# Mutating a minibinder against a pentatricopeptide repeat protein

The starting design is a 64-residue, three-helix minibinder lying against a pentatricopeptide repeat superfamily protein from Pentapetalae. All structures and binding outcomes here come from computational prediction, with nothing measured.

Target: MYGKCGSLKVARRVFDRTSGKSLTSWNSMINSYALHGQSNDAIGVFEEMIRCGADVRPDEVTFVGLFNACTHGGLVEQGISYFDLMTRGHGIEPQIEHYGCLIDLLGRAGRFEEAMEVVRGMRIEPDEVVWGSLLNGCKIYGRTDLAEFAVKKFNSN

Starting design: SERFLALYRRSVLGGSTPEQERAVSRFGQAYTLARVLRRRVERGDPELAAQLRAVRALLDSIPQ

Folding the sequences together gives this model.
Amino acid sequence: MYGKCGSLKVARRVFDRTSGKSLTSWNSMINSYALHGQSNDAIGVFEEMIRCGADVRPDEVTFVGLFNACTHGGLVEQGISYFDLMTRGHGIEPQIEHYGCLIDLLGRAGRFEEAMEVVRGMRIEPDEVVWGSLLNGCKIYGRTDLAEFAVKKFNSN
Amino acid sequence: SERFLALYRRSVLGGSTPEQERAVSRFGQAYTLARVLRRRVERGDPELAAQLRAVRALLDSIPQ
């Protein structure tokens, strides 16, 4: 599923024909689209899940897929809204991975002050996921100052 | 995590092609997903084990 585009089409057909889809099935489809860079398809599956999957609720795996989809598609405001939806709407406490996704999204958009506000506001200690995510944007925008900071944090962990 | 650190350090410090940058980005996203899945499997959610194996296989397939 995660490796090939043709396999993704087959997986989607099986998914469409399955009745009473499990949370795992919804998450697998969302994350498969996200990892293939098919941002709108990933989001479309999530919207279908909310509309049609009344017996299942999104979880932390669901939102990793949504954030990855938003990052690939450059959907900055939508990704920020999904982070709010995760916490305020579904009561899901952010993990390091979700913070990393948000930081990646903001950094790739050049919104480094906001990304650093996210880091400073975390109640859990950042690790390589957070610092690596920051480096993505740093490379794009030539932020050598922030890149050196992030590399130092990598090395001290 | 060693491979994660090596890929990011190489990407930031050296000149990288668009293909290498896409590989690093895909690796980062798959790595993040794998960590969340592993935590769930470790907490006794075995139905996610197949998904975790698939994501790990993707991680192994991404060029250095």

Binder helix 1 rests against the target's C-terminal region, from Glu128 to Asn155. Helix 2 crosses the middle, meeting target Val61, Val64 and several acidic residues, while helix 3 lies by target Tyr2 and Thr24.

Each trial mutates the working design, the best one up to that point. Mutations are always in the binder, and the residues they contact are the target's.

## Trial 1: L5R/E21F

Leu5 in helix 1 rests on target Phe154, and Glu21 in helix 2 on target Lys139. Should we worry that L5R/E21F will harm binding?

Result: No, it should enhance binding, and this becomes the working design. Arg5 keeps Phe154 while adding a salt bridge to Glu128 and a hydrogen bond to the Asn157 backbone. Phe21 spreads across Asn136, Lys139 and Ile140. Charge pairing and nonpolar burial could both contribute.

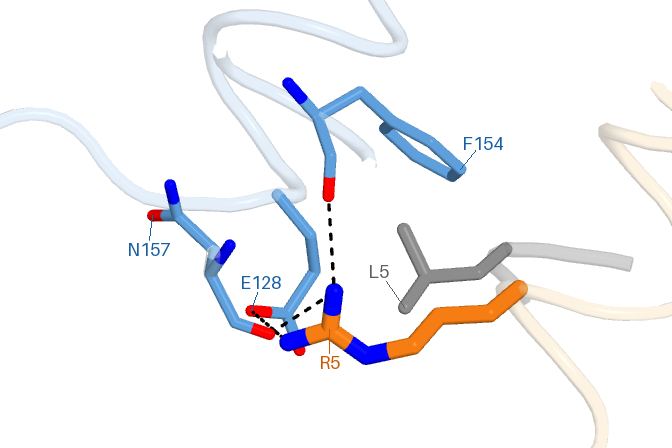
L5R with target Glu128, Phe154 and Asn157, showing the old side chain in gray, the new in orange and target residues in blue. These views use one predicted model apiece and draw its polar contacts as dashes; the discussion ignores those that don't recur across predictions.

## Trial 2: Y31R/E47L/A54G

Tyr31 in helix 2 hydrogen-bonds to target Glu128 and touches Val129. In helix 3, Glu47 hydrogen-bonds to target Thr24, and Ala54 meets Tyr2. Is this variant predicted to bind more strongly?

Result: No, it appears to bind more weakly and is dropped. Arg31 and Leu47 find no lasting partners, and Gly54 only grazes Tyr2. The binder shifts, and Arg5 loses its salt bridge. Lost hydrogen bonds and a helix-loosening glycine are plausible causes.

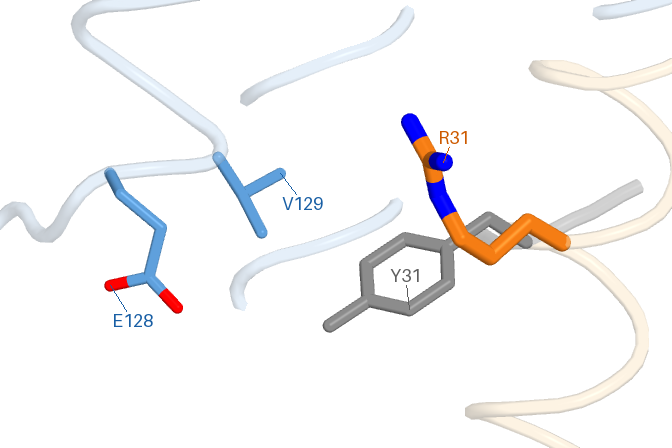
Y31R beside target Glu128 and Val129.

## Trial 3: S1K/F4Y/L33Q

Ser1 at the binder's tip brushes target Glu128, Phe4 lies against Glu128 and Phe154, and Leu33 in helix 2 sits among Tyr2, Asn31 and Val64. Do these mutations weaken or strengthen binding?

Result: They greatly weaken predicted binding and are discarded. Lys1 pairs with Glu128 and Tyr4 bonds to its backbone, but Arg5 loses its bridge there. Gln33 hydrogen-bonds to Asn31 and leaves Tyr2. The new polar contacts may not repay putting an amide in a partly nonpolar site.

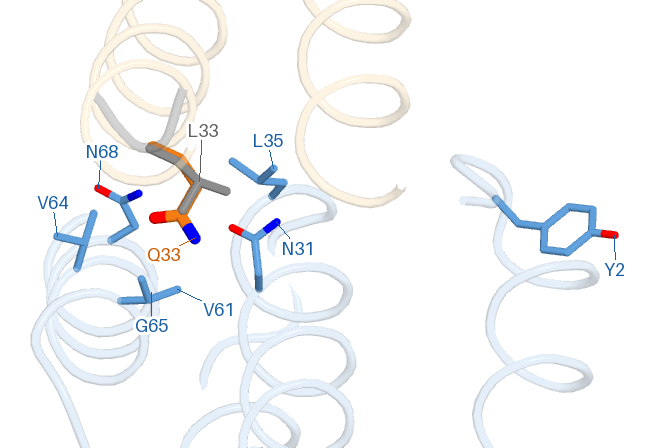
L33Q among target residues including Tyr2, Asn31 and Val64.

## Trial 4: V12E/T32W/E47H

Val12 in helix 1 touches target Leu135 and Lys139, Thr32 in helix 2 touches Glu97, and Glu47 bonds to Thr24. Would this variant bind better or worse than the working design?

Result: Worse, by prediction, so it is set aside. Trp32 reaches Glu97, Gly100, Cys101, Asp104 and Val129, but Glu12 leaves Leu135 and His47 scarcely meets Thr24. Those losses may outweigh the added surface, or tryptophan may be too bulky.

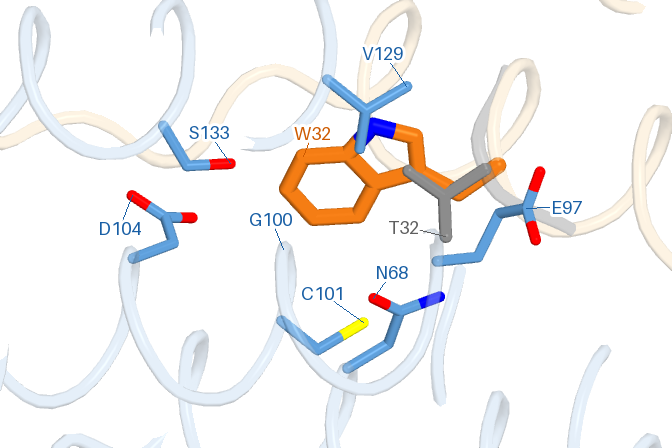
T32W with target residues including Glu97, Cys101, Asp104 and Val129.

## Trial 5: Y8M/R35L

Tyr8 in helix 1 contacts target Gly132 and Phe154 and hydrogen-bonds to Asn136. Arg35 in helix 2 touches Val129 and forms salt bridges with Glu97, Asp127 and Glu128. Does Y8M/R35L improve recognition of the target?

Result: No, modelled recognition worsens, and neither mutation is kept. Met8 loses Asn136, while Leu35 merely leans on Glu97. Leaving that acidic cluster without its cation is a likely cost.

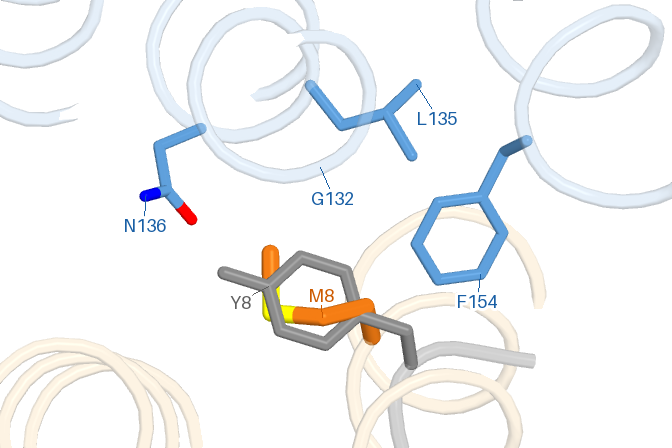
Y8M near target Gly132, Leu135, Asn136 and Phe154.

## Trial 6: Q51M/L58E

In helix 3, Gln51 hydrogen-bonds to target Tyr2 and touches Ser28, while Leu58 meets Tyr2 and Leu35. Is Q51M/L58E an upgrade?

Result: No, it is a predicted sideways move, and the working design stands. Met51 settles against Asn27, Ser28 and Asn31, and Glu58 only brushes His36. Binder Leu33 and Ala54 also leave Tyr2, suggesting that this contact is dispensable or that methionine compensates.

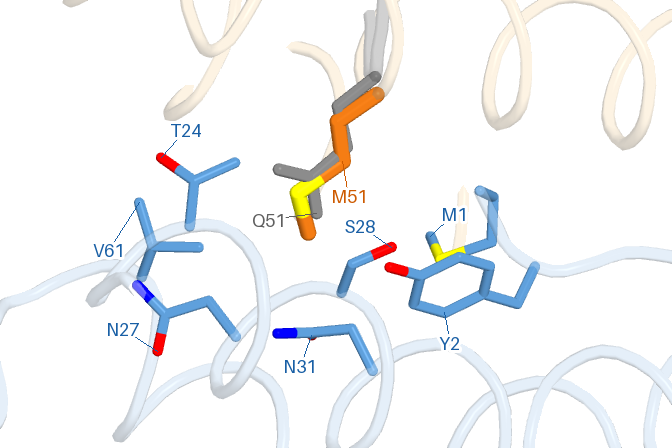
Q51M with target residues including Tyr2, Asn27, Ser28 and Asn31.

## Trial 7: S25Y/L33I

In helix 2, Ser25 hydrogen-bonds to target Arg108, and Leu33 contacts Tyr2, Asn31 and Val64. Is there reason to fear that S25Y/L33I will hurt binding?

Result: Yes, binding is predicted to worsen, and the pair is rejected. Tyr25 trades Arg108 for a hydrogen bond to Asp104 and contact with Thr71 and Asn136. Ile33 keeps Asn31 and gains Leu35 but loses Tyr2 and Val64. Either the larger ring or isoleucine's branching may fit poorly.

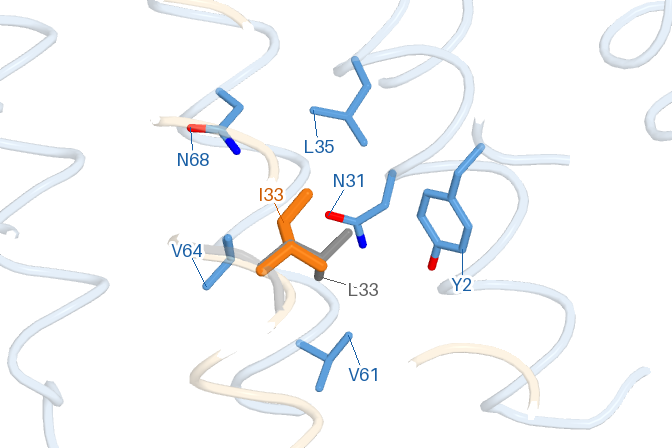
L33I amid target residues including Tyr2, Asn31, Leu35 and Val64.

## Trial 8: G15A/R22E/A30L

Gly15, in the loop after helix 1, grazes target Lys139. In helix 2, Arg22 has no regular partner and Ala30 hardly reaches target Leu35. Is this variant predicted to bind more strongly?

Result: Yes, it appears to, and it becomes the working design. Ala15 makes a backbone hydrogen bond to Lys139, Glu22 forms a salt bridge with Arg108, and Leu30 nestles against Leu35. Helix 1 also resettles: binder Phe4 leaves Glu128 and Phe154, Tyr8 moves onto Glu128 and Val129, and Arg9 bonds to the Phe154 backbone. Any of these changes could help.

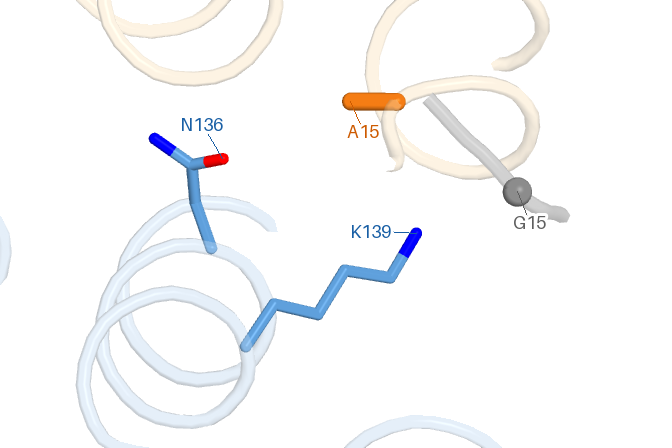
G15A near target Asn136 and Lys139, with the old binder superimposed on the new pose.

## Trial 9: F21E/E22R

Phe21 covers target Lys139 and Ile140 and makes a backbone hydrogen bond to Asn136, while Glu22 pairs with Arg108. Does restoring both original residues weaken or strengthen binding?

Result: It sharply weakens predicted binding, so Phe21 and Glu22 stay. Glu21 retains only Lys139, Arg22 is unpartnered, and binder Tyr8 and Arg9 lose their newly gained contacts. Uncovering Ile140 and placing a positive charge near Arg108 probably both count against it.

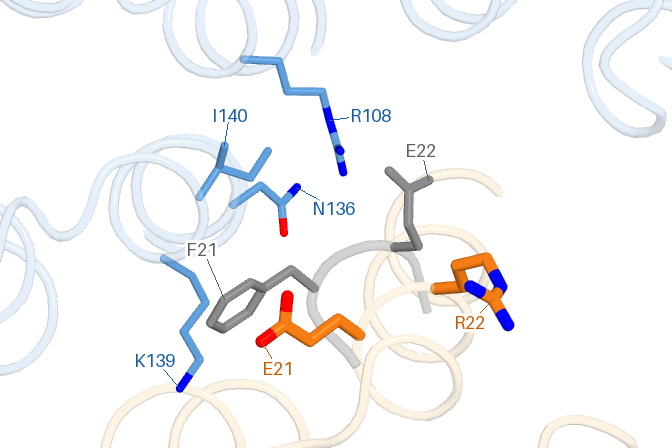
F21E/E22R with target Arg108, Asn136, Lys139 and Ile140.

## Trial 10: R5N/Y31S

Arg5 bridges to target Glu128 and bonds to the Asn157 backbone. Tyr31 hydrogen-bonds to the same glutamate and touches Val129. Would R5N/Y31S bind better or worse?

Result: Far worse in the model, and it is dropped. Asn5 only rests on Phe154, and Ser31 makes no consistent contact. Both replacements seem too short to reach Glu128, which binder Tyr8 also leaves.

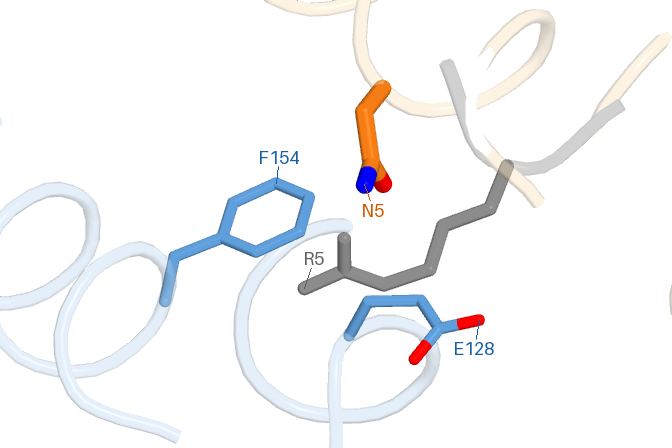
R5N near target Glu128 and Phe154, with the old binder overlaid on the new pose.

## Trial 11: R5E/L30I

Arg5 links target Glu128 and Asn157, while Leu30 lies against target Leu35. Does R5E/L30I improve recognition?

Result: No, predicted recognition falls steeply, and the working design is unchanged. Ile30 still meets Leu35, but Glu5 touches only Phe154. The charge reversal is the likelier culprit, since glutamate cannot form a salt bridge with Glu128.

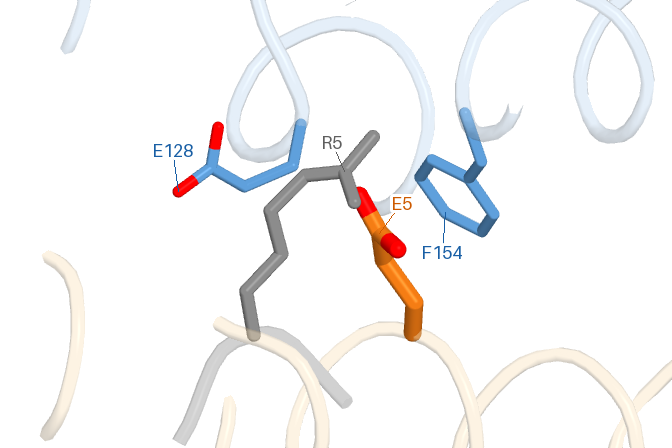
R5E near target Glu128 and Phe154, with the old binder superimposed on the new pose.

## Trial 12: R5Y/S25N

Arg5 pairs with target Glu128, and Ser25 now hydrogen-bonds to Asp104 while touching Arg108. Is R5Y/S25N an upgrade?

Result: No, it is a large predicted downgrade and is discarded. Tyr5 lies on Phe154 and bonds to Asn155, and Asn25 switches its hydrogen bond to Arg108. Amide, acid and aromatic replacements for Arg5 all lose Glu128, pointing to a need for a long cation, although each comes with a second mutation.

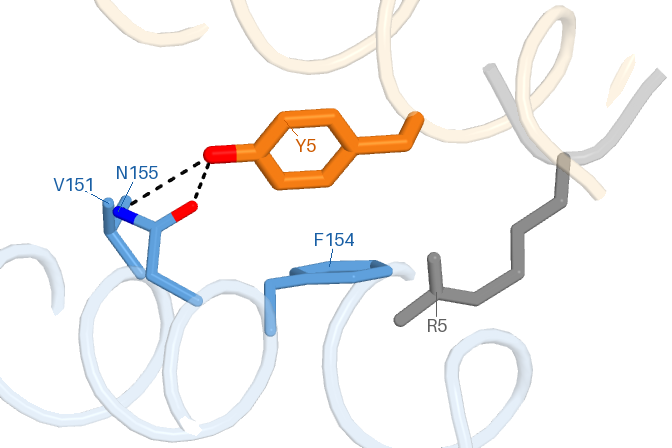
R5Y with target Val151, Phe154 and Asn155, the old binder overlaid on the new pose.

## Trial 13: A15G/F21E

Ala15 and Phe21 both meet target Lys139, the first through a backbone hydrogen bond, and Phe21 also reaches Asn136 and Ile140. Should we worry about reverting them?

Result: Yes, binding is predicted to worsen, so both stay. Glu21 forms a salt bridge with Lys139 but gives up Asn136 and Ile140. Gly15 loses its hydrogen bond, and binder Glu22 parts from Arg108. An exposed salt bridge apparently cannot cover these losses.

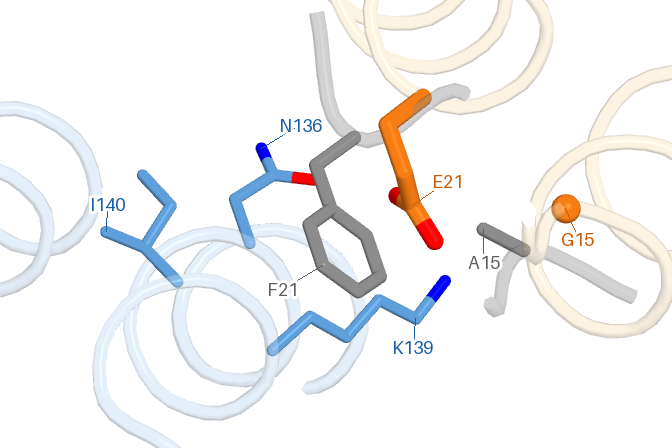
A15G/F21E beside target Asn136, Lys139 and Ile140.

## Trial 14: F21E/T32V

Phe21 contacts target Asn136, Lys139 and Ile140, while Thr32 touches Glu97 and Val129. Is F21E/T32V predicted to bind more strongly?

Result: No, it appears weaker and is set aside. Val32 keeps Glu97 and exchanges Val129 for Val64. Glu21 again bridges to Lys139 and abandons Ile140. Its recurrence in weaker variants suggests that nonpolar cover matters more here than charge pairing.

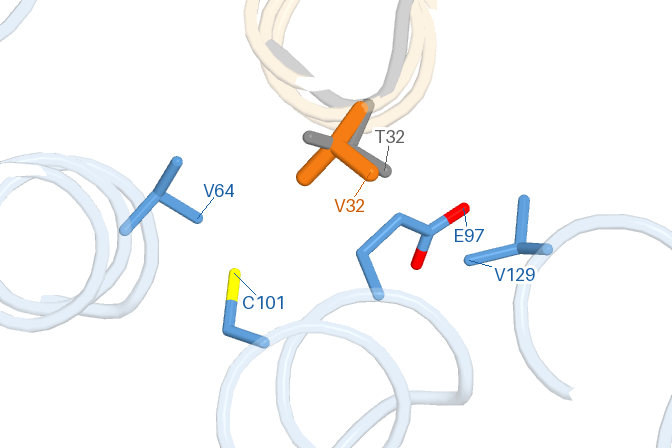
T32V among target Val64, Glu97, Cys101 and Val129.

## Trial 15: F21M/R35K

Phe21 lies over target Lys139 and Ile140, and Arg35 bridges to Glu97, Asp127 and Glu128. Does F21M/R35K weaken or strengthen binding?

Result: Neither; predicted binding holds about steady, and the working design remains. Met21 preserves the contacts with Asn136, Lys139 and Ile140. Lys35 still bridges to Asp127 and Glu128, though it only touches Glu97. Keeping a sizeable nonpolar group and a positive charge, respectively, seems sufficient.

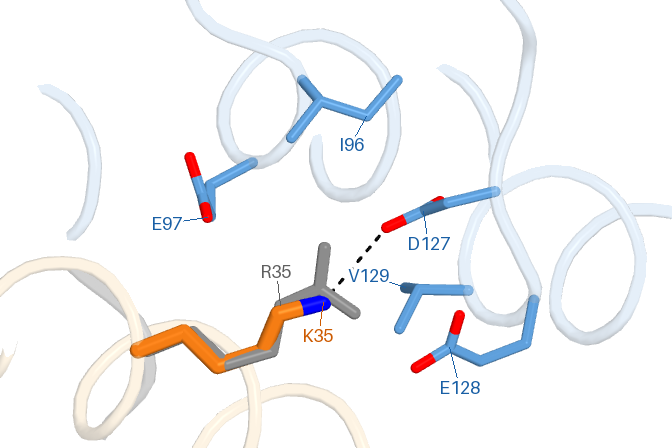
R35K with target residues including Glu97, Asp127 and Glu128.

## Trial 16: Y8F/R9E/L37I

Tyr8 rests on target Glu128 and Val129. Arg9 hydrogen-bonds to Asn155 and the backbones of Phe154 and Asn157, and Leu37 in helix 2 touches Val61. Would this variant bind better or worse?

Result: Much worse, as computed, and it is rejected. Ile37 keeps Val61, but Phe8 moves to Gly132, Leu135, Asn136 and Phe154. Glu9 scarcely reaches Asn155, and binder Arg5 loses Glu128. Glutamate cannot donate arginine's hydrogen bonds, which may unseat helix 1, as might the missing tyrosine hydroxyl.

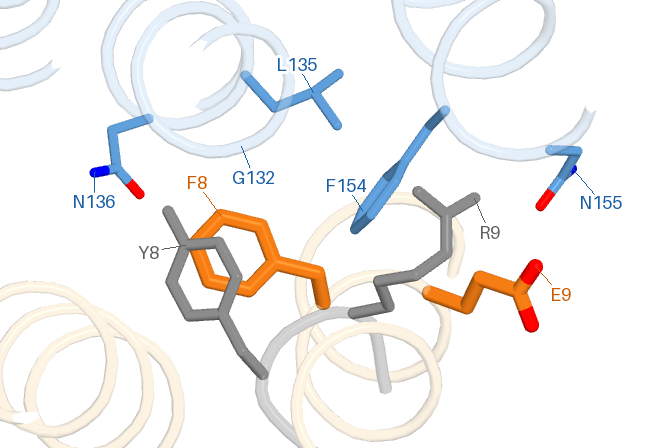
Y8F/R9E with target Gly132, Leu135, Asn136, Phe154 and Asn155, the old binder superimposed on the new pose.

## Trial 17: L13A/R40D

Leu13 in helix 1 touches target Phe154 and makes a backbone hydrogen bond to Lys139. Arg40 in helix 2 bridges to Asp59 and Glu60. Does L13A/R40D improve recognition?

Result: No, predicted recognition worsens, and neither mutation is kept. Ala13 only skims Lys139, while Asp40 puts negative charge beside Asp59 and Glu60. Repulsion and lost packing are both reasonable explanations.

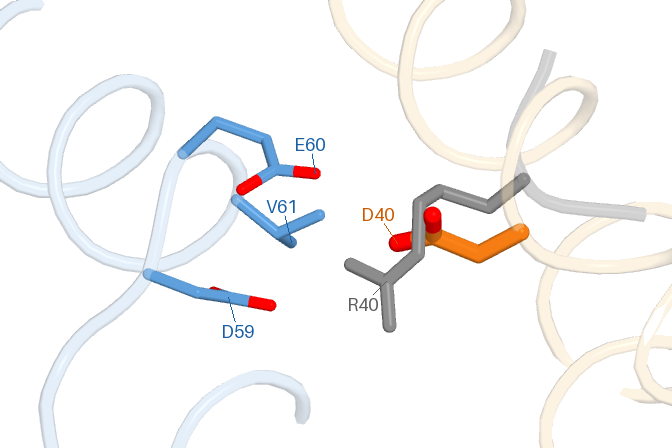
R40D beside target Asp59, Glu60 and Val61.

## What the predictions favor for this target

The best design comes from trial 8 and carries L5R/G15A/E21F/R22E/A30L. It is predicted to bind far better than the start, with a confidently modelled interface.

Final design: SERFRALYRRSVLGASTPEQFEAVSRFGQLYTLARVLRRRVERGDPELAAQLRAVRALLDSIPQ

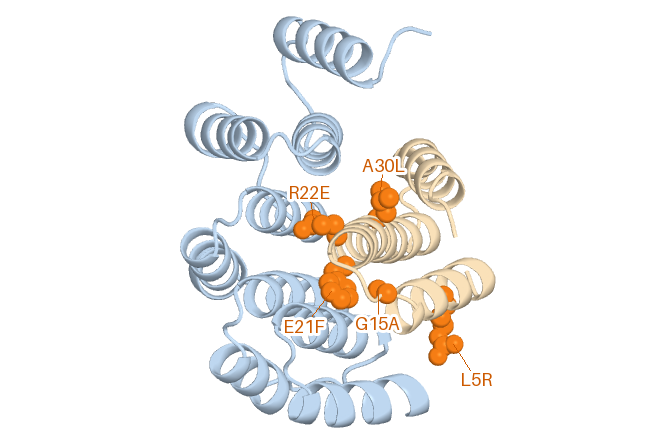
The final complex, with the target pale blue, the binder pale orange and side chains that differ from the start as orange spheres.

Because mutations are always combined, preferences at single positions are inferences. The predictions favor positive binder residues facing the target's acids: Arg5 at Glu128, arginine or lysine at position 35 by Asp127 and Glu128, and Arg40 at Asp59 and Glu60. Target Arg108 suits the opposite charge, supplied by binder Glu22.

They also favor a sizeable nonpolar residue at binder position 21, phenylalanine or methionine, over target Lys139 and Ile140. Binder Leu30 and Leu33 suit target Leu35 and Val64, as binder Val12 and Leu13 suit Leu135 and Phe154. Binder Tyr8 and Tyr31 cover target Glu128 and Val129, while Arg9 and the Ala15 backbone supply hydrogen bonds to the target's C-terminal end and Lys139, respectively.

Binder positions 51 and 58 look more tolerant. The predictions argue against acids at binder positions 5, 9, 12, 21 and 40, against removing the charge at 35, and against adding bulk at 25 or 32 merely to gain contact.